User: The target is the glycine cleavage system H protein: MSVPTDRSYTAEHEWVLVDGSVATVGITEFAAEALGDVVFVQLPDVGAQLTAGEACGEIESTKSVSDLFAPVTGSVIEVNSAIDAGPETVNSDPYGAGWLFRVEIATAGELLDAAAYAALTSGE

The starting minibinder is: SNRFFAVRQKFLTPRGKEVRKRLIAALRKYRGLPEEAEEEAYEEMRAILEEILTEEEADDFARWITERLFAQ

Backbone model:
């Protein structure tokens, strides 16, 4: 599995792509493959206040359920409305169309670069 | 393509959100059970889904879930 080098990661398998003060958040290919076919995604509401490291949503799949953890502290400013209508996009394009929500960043959490994240998943 | 686009729109209504909770509970109930439970899981999920979906829609979605739930 390739790990994009243009973004940061959490140990809980979220990716974070920063553009200015806005973070776009999704889950990694590793996490999507481990979950199996995604059935439902519960995203935070627009306007929700997130605290880095705290659960802010969940993903229900055929094989398991996983919490989504906030990678940054800040306000949710957008959610990917296409996910409710097509949650399988999380499996098919986790780094692109499968993005989940966007946050106006107040503080970044503890984030890993691609090399550190790849080392984490290869030790599994 | 989005095979279940129309079906998923029905989960967004207030009644659909209640059905979604019951479907998630069924998913958790049957996850990890042996293949012998597959038909029971299908029947339970189809019945839940028929509260908001047509017979054809409920059959299609319930089969899609249970095939994957019991796949090895």
């Amino acid at each position: 599995m390739s790990v994009p080098t243009d973004r940061s990661y959490t140990a809980e398998h979220e990716w974070v792509l920063v553009d200015g003060s806005v973070a776009t958040v999704g889950i990694t290919e590793f996490a999507a493959e481990a979950l199996g076919d995604v059935v439902f995604v519960q995203l935070p509401d627009v306007g929700a206040q997130l605290t880095a490291g705290e659960a802010c949503g969940e993903i229900e799949s055929t094989k398991s359920v996983s919490d989504l953890f906030a990678p940054v502290t800040g306000s949710v400013i957008e959610v990917n409305s296409a996910i409710d209508a097509g949650p399988e996009t999380v499996n098919s394009d986790p780094y692109g169309a499968g993005w989940l929500f966007r946050v106006e960043i107040a503080t970044a959490g503890e984030l890993l670069d691609a090399a550190a994240y790849a080392a984490l998943t290869s030790g599994e | 393509s989005n095979r279940f686009f129309a079906v998923r729109q029905k989960f967004l209504t207030p009644r659909g959100k209640e059905v979604r909770k019951r479907l998630i509970a069924a998913l958790r109930k049957y996850r990890g059970l042996p293949e012998e439970a597959e038909e029971e899981a299908y029947e339970e999920m189809r019945a839940i889904l028929e509260e908001i979906l047509t017979e054809e829609e409920a059959d299609d979605f319930a089969r899609w879930i249970t095939e994957r739930l019991f796949a090895q």

Where do they meet?

Model: The site centres on the target's Val39 and Phe40, two hydrophobic strand residues. Around them the target offers acidic Asp37, Glu58 and Glu60, a loop from Thr62 to Ser64, and a mostly helical patch from Asp84 to Glu88. The binder faces these with helices 1, 2 and 4. All structures here are computed, so every effect on binding is a prediction rather than a measurement.

User: What's the verdict on the first step, R8F in helix 1?

Model: Neutral. Predicted binding is about the same. The binder's Arg8 hydrogen-bonds to the backbone of target Val39 and rests against target Ala85 and Pro87. Phenylalanine keeps the latter two contacts and trades the hydrogen bond for packing against Val39, which may be an even exchange. The starting design remains the current lead.

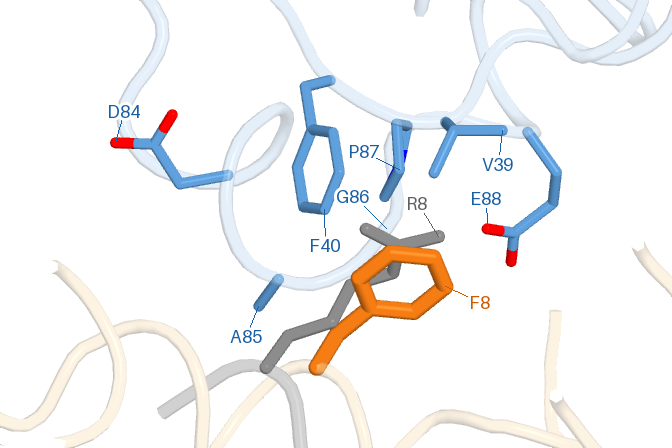
R8F near target Val39, Ala85 and Pro87, with the old side chain gray, the new one orange and target residues blue. Dashes in these pictures mark polar contacts in a single prediction; the description keeps to bonds found in a majority of the models.

User: Is the binder worse than the current lead after L12A and L27M?

Model: No, it's predicted to bind better. In helix 1, Ala12 gives up leucine's contact with target Asp84. In helix 2, Met27 keeps the contact with target Val39 and also reaches target Glu60. Salt bridges appear from binder Arg8 to target Glu88 and from binder Arg20 to target Asp84. Methionine's longer, flexible chain may fit better, but neither substitution can take the credit alone. Both carry forward.

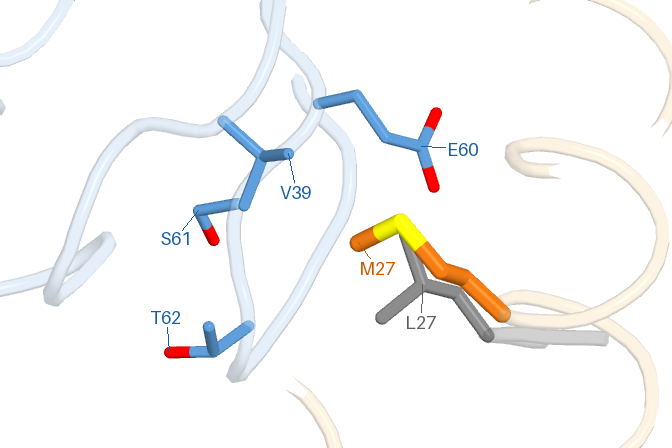
L27M beside target Val39 and Glu60.

User: Is the M27Q variant stronger or weaker than this new lead?

Model: Far weaker, by prediction. Met27 lies against target Val39 and Glu60, whereas the glutamine variant can't be placed reliably on the target. The two side chains are similar in length, so the likely problem is a polar amide beside the hydrophobic valine. Met27 stays.

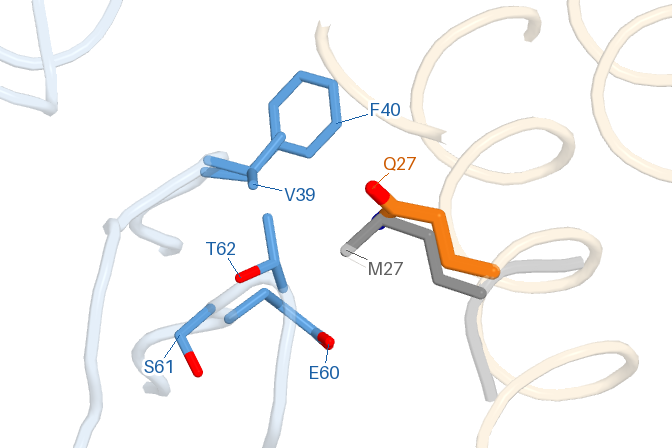
M27Q with target Val39, Phe40 and Glu60.

User: Is N2I with F5R an improvement over the current lead?

Model: No, it's a predicted setback. Binder position 2, in the opening loop, only grazes target Glu88 with either side chain. In helix 1, Phe5 sits against target Ala85, which Arg5 hardly reaches, and binder Arg8 loses its salt bridge to Glu88. Either loss could contribute, and the pair is dropped.

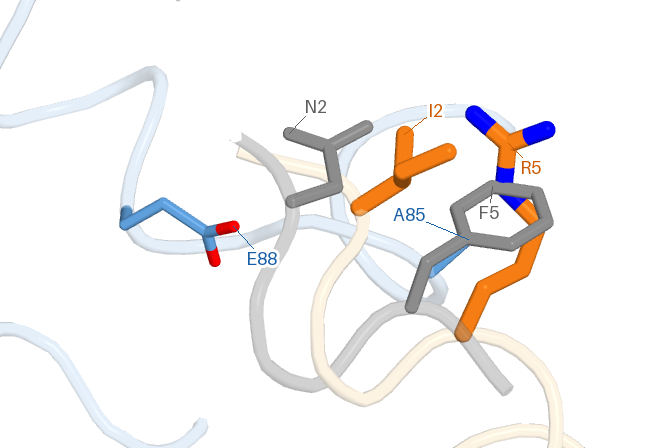
N2I and F5R near target Ala85 and Glu88.

User: Could L69M in helix 4 weaken the interaction?

Model: Unlikely; it's predicted to strengthen it greatly. The side chain's own contacts don't explain this, since Leu69 rests on target Thr62 while Met69 only brushes target Thr62 and Lys63. Nearby, however, binder Arg68 and Ala71 gain backbone hydrogen bonds to Lys63. Methionine may let the end of the binder settle against the target loop. Although binder Arg8 loses its salt bridge to target Glu88, this becomes the current lead.

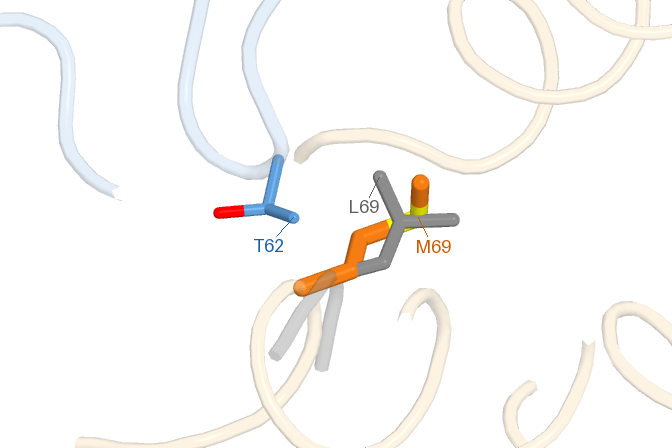
L69M beside target Thr62.

User: What's the verdict on F5L?

Model: Neutral, with computed binding essentially unchanged. The binder's Phe5 contacts target Ala85, and the smaller leucine only skims it. That suggests this helix 1 contact contributes little. The lead keeps Phe5.

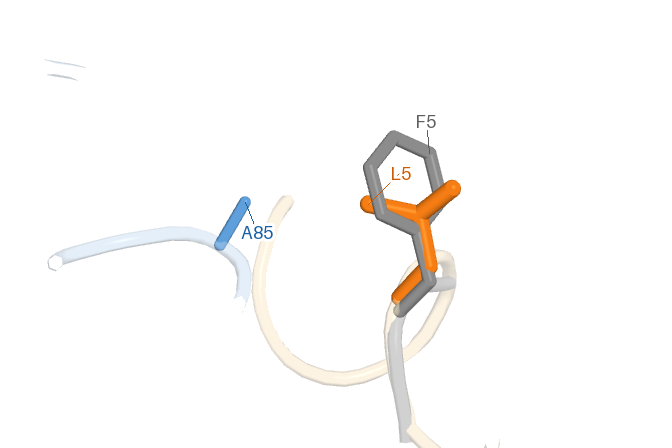
F5L beside target Ala85.

User: Does W64L make a worse binder than the current lead?

Model: Yes, it's predicted to bind far worse. Trp64 in helix 4 covers target Asp37 and Val39, while leucine makes no lasting contact. The backbone hydrogen bonds from binder Arg68 and Ala71 to target Lys63 also disappear. The broad indole ring probably spans a gap that leucine can't, helping to hold the helix in place. Trp64 stays.

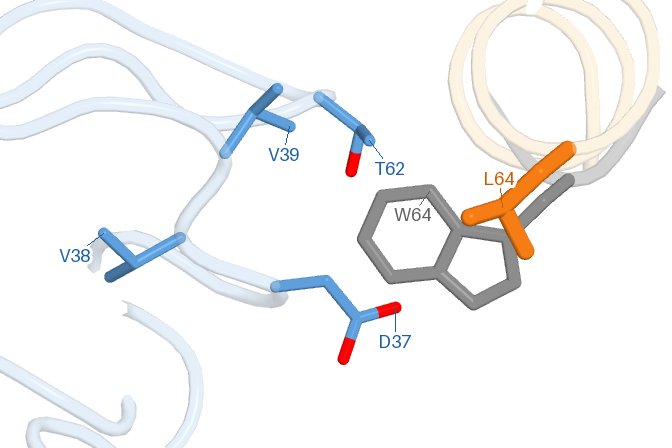
W64L facing target Asp37, Val39 and Thr62.

User: Is the variant with F61W and M69A stronger or weaker?

Model: Much weaker in the predictions. Both substitutions are in helix 4. Trp61 presses against target Val39, which Phe61 only grazes, and Ala69 keeps a faint touch on target Thr62 but loses methionine's on target Lys63. Binder Arg68 also loses its backbone hydrogen bond to Lys63. The larger ring, the shorter side chain or both may shift the helix, and neither is kept.

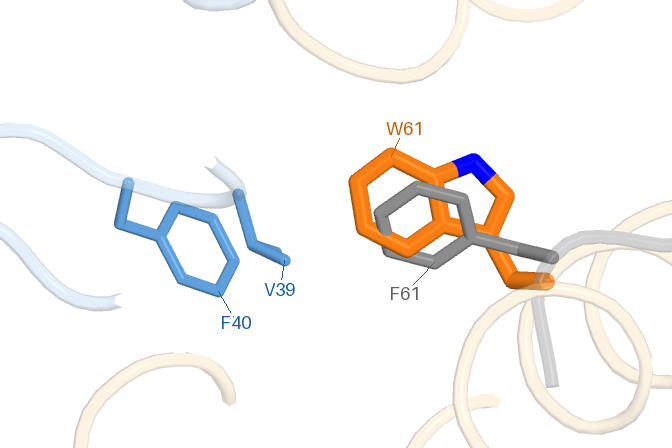
F61W near target Val39 and Phe40.

User: Do R8V and R20E together improve on the current lead?

Model: No, they're a large step backward in predicted binding. Binder Val8 still meets target Ala85 and Pro87, and Glu20 in helix 2 still meets target Phe40. What goes is the pair of hydrogen bonds that the arginines make to the target backbone at Val39 and Val41. Neither new side chain can donate such a bond, and glutamate adds negative charge near an acidic surface, so both could hurt. The lead is unchanged.

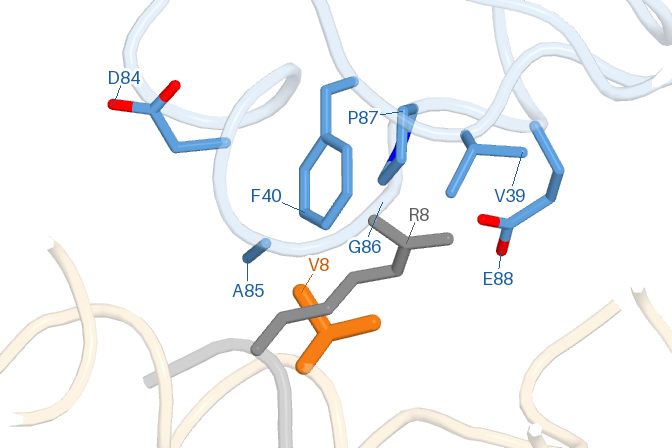
R8V near target Val39, Ala85 and Pro87.

User: Could I24Y in helix 2 weaken the interaction?

Model: Yes, it's expected to weaken it sharply. Isoleucine and tyrosine both contact target Phe40 and Glu60, so the local contacts don't explain the drop. Farther away, binder Arg68 loses its backbone hydrogen bond to target Lys63, although binder Arg8 regains its salt bridge to target Glu88. Perhaps the bulky ring changes how the binder sits. Ile24 stays.

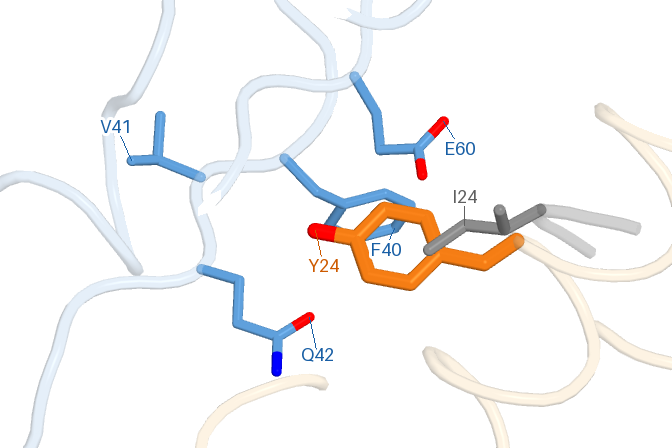
I24Y beside target Phe40 and Glu60.

User: What's the verdict on R8L with M27T?

Model: Very unfavourable, with much weaker predicted binding. In the lead, binder Arg8 and Met27 both engage target Val39, but this variant has no dependable bound arrangement to inspect. Leucine can't supply arginine's hydrogen bond, and threonine is shorter and more polar than methionine. Their effects can't be separated, and both are set aside.

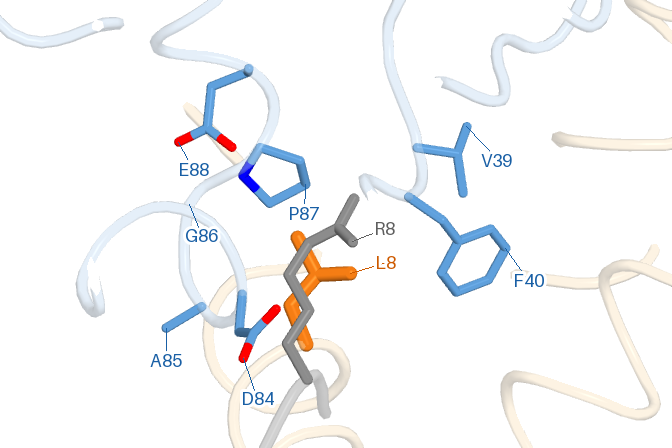
R8L with target Val39, Ala85 and Pro87.

User: Is the binder worse after R8Y?

Model: No, it's modelled to bind better. Tyr8 keeps arginine's hydrogen bond to the backbone of target Val39 and its contacts with target Ala85 and Pro87, then adds packing against target Val39 and Phe40. Binder Phe61 also closes onto Val39. Tyrosine seems to combine what arginine and phenylalanine offer separately, a hydrogen-bond donor and an aromatic ring. It joins the current lead.

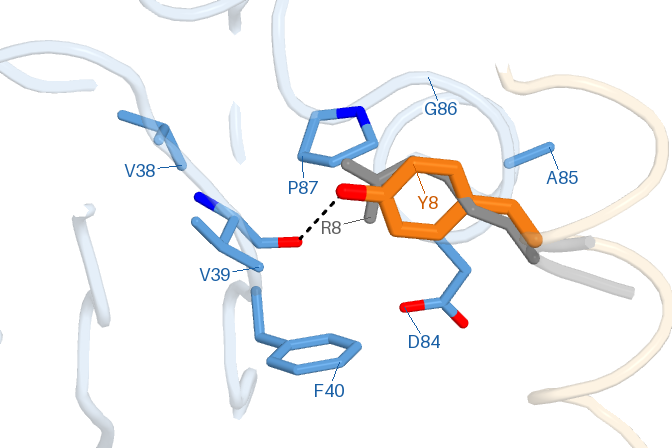
R8Y among target Val39, Phe40, Ala85 and Pro87.

User: Is the R20M variant stronger or weaker than that lead?

Model: Weaker, as computed. Methionine preserves the contact with target Phe40 but can't make arginine's hydrogen bond to the backbone of target Val41. Binder Tyr8 also loses its packing against target Val39 and Phe40, and binder Phe11 slips off Phe40. Arg20 may therefore steady its neighbours through that bond, and it stays.

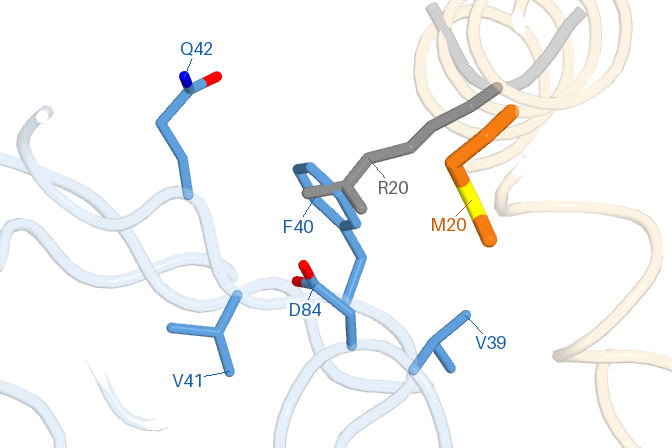
R20M beside target Phe40 and Val41.

User: Is L23W with M27W an improvement?

Model: No, predicted binding falls steeply. In helix 2, Leu23 lies against target Phe40, and Met27 against target Val39 and Glu60. With two tryptophans, no trustworthy placement on the target emerges. Overcrowding is a reasonable guess, though either substitution could be responsible. Neither carries forward.

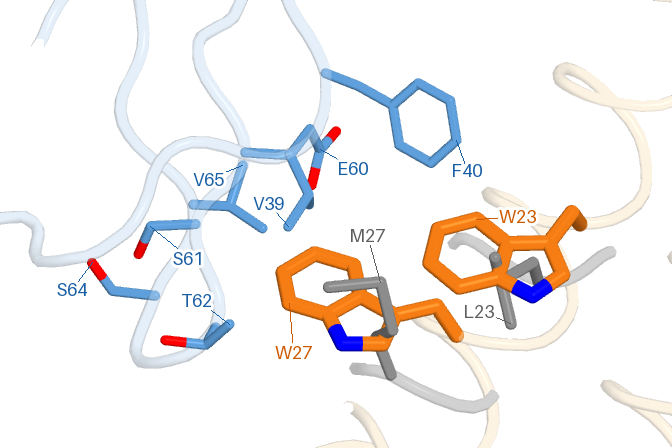
L23W and M27W with target Val39, Phe40 and Glu60.

User: Could F11I with W64M weaken the interaction?

Model: Yes, the prediction is that it does. Ile11 in helix 1 keeps phenylalanine's contact with target Phe40, but binder Met64 loses tryptophan's hold on target Asp37 and Val39. Elsewhere in the binder, Met27 gains packing against Phe40 while Tyr8 loses it against Val39. Given W64L, the missing indole is the likelier cause, though this step doesn't isolate it. The lead stands.

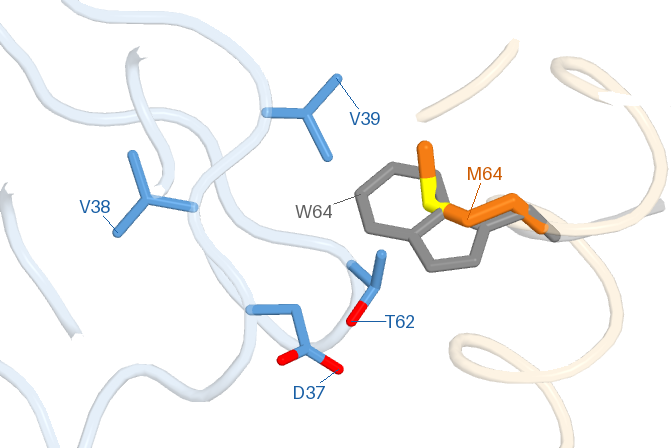
W64M facing target Asp37 and Val39.

User: What's the verdict on Y8F with W64Q?

Model: Strongly unfavourable, with far weaker modelled binding. Without the hydroxyl, binder Phe8 has no hydrogen bond to target Val39. It also loses target Phe40, while still touching target Val39, Ala85 and Pro87. Binder Gln64 doesn't replace tryptophan's contacts with target Asp37 and Val39. The pair probably loosens the grip around Val39 from two helices at once, and it isn't kept.

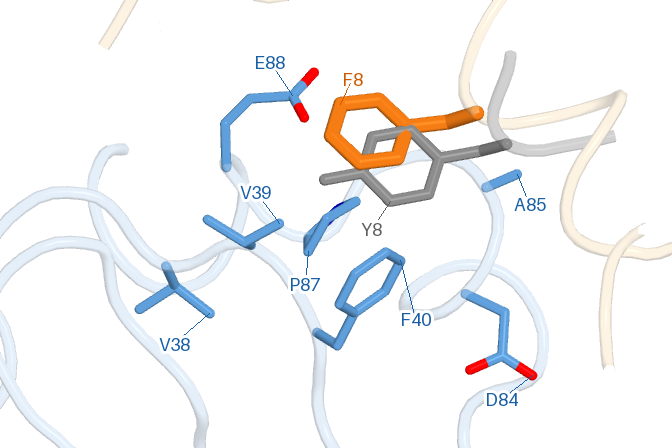
Y8F near target Val39, Phe40, Ala85 and Pro87.

User: Is the binder worse after A6D and R46K?

Model: No, it's expected to bind about the same. Position 6 in helix 1 and position 46 in helix 3 make no persistent contact with the target before or after, which probably explains the tolerance. The current lead stays as it is.

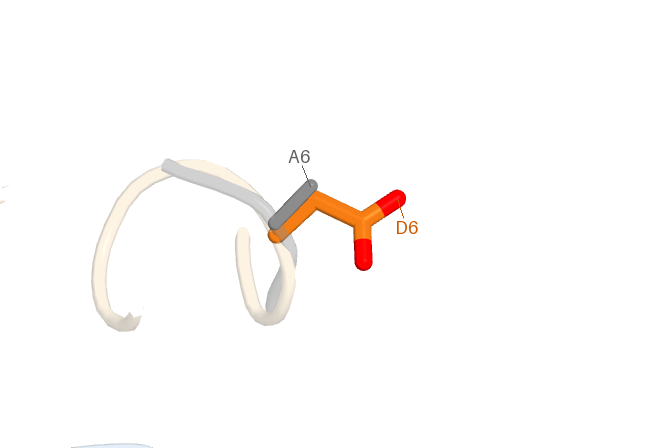
A6D on the binder, with no target residue near enough to draw.

User: Is the M27S variant stronger or weaker than the current lead?

Model: It's predicted to be far weaker. Serine loses methionine's contacts with target Val39 and Glu60, and binder Arg28 stops packing against Glu60. A small polar side chain probably leaves this space unfilled. Together with M27Q, that suggests the position needs both reach and hydrophobic character. Met27 stays.

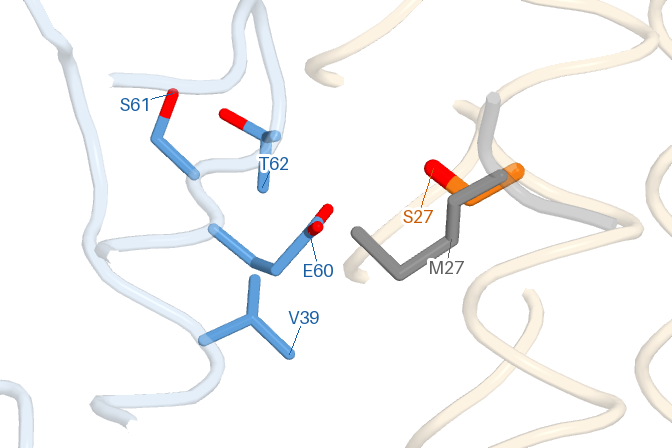
M27S beside target Val39 and Glu60.

User: Is W64H an improvement over the current lead?

Model: No, it's a step backward in computed binding. Histidine is aromatic, but it's smaller and more polar than tryptophan and doesn't maintain the contacts with target Asp37 and Val39. A ring alone seems insufficient, so the binder keeps Trp64.

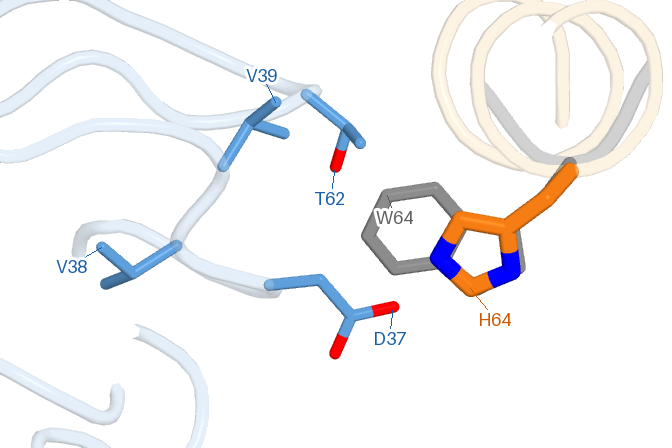
W64H facing target Asp37, Val39 and Thr62.

User: Which design comes out best overall?

Model: The one carrying R8Y, L12A, L27M and L69M. It's predicted to bind far better than the starting design, and its interface is modelled with confidence. Its sequence is: SNRFFAVYQKFATPRGKEVRKRLIAAMRKYRGLPEEAEEEAYEEMRAILEEILTEEEADDFARWITERMFAQ

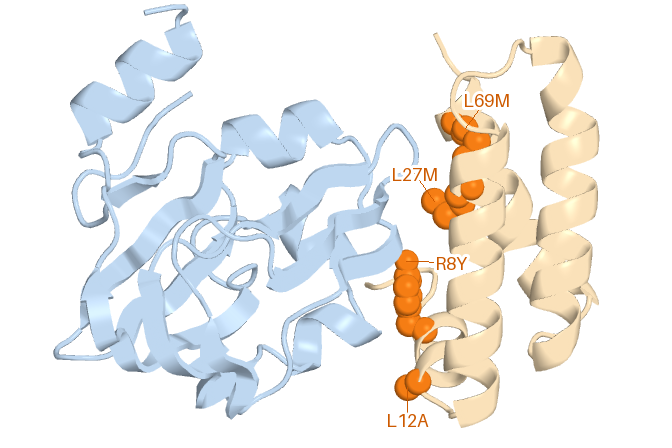
The whole final complex, with the target pale blue, the binder pale orange and the side chains that differ from the start as orange spheres.

User: What does this target want from a binder?

Model: The predictions favour a close hydrophobic fit around the target's Val39 and Phe40. The binder covers Val39 with Met27, Phe61 and Trp64, and Phe40 with Phe11, Leu23 and Ile24. Position 27 does best with a flexible, nonpolar chain, and position 64 with tryptophan's large ring. Binder Tyr8 and Arg20 both pack and hydrogen-bond to the target backbone, a combination that appears to beat packing alone.

Around that centre, the favoured design meets acids with arginines: binder Arg28 pairs with target Glu58 and Glu60, binder Arg31 with Glu60, and binder Arg68 with target Asp37, though no step tests these directly. Methionine is preferred to leucine at binder position 69, possibly because it allows backbone hydrogen bonds to target Lys63.

On the binder, the predictions argue against polar side chains at 27, smaller replacements at 64, tyrosine at 24, paired tryptophans at 23 and 27, and giving up the hydrogen-bond donor at 20.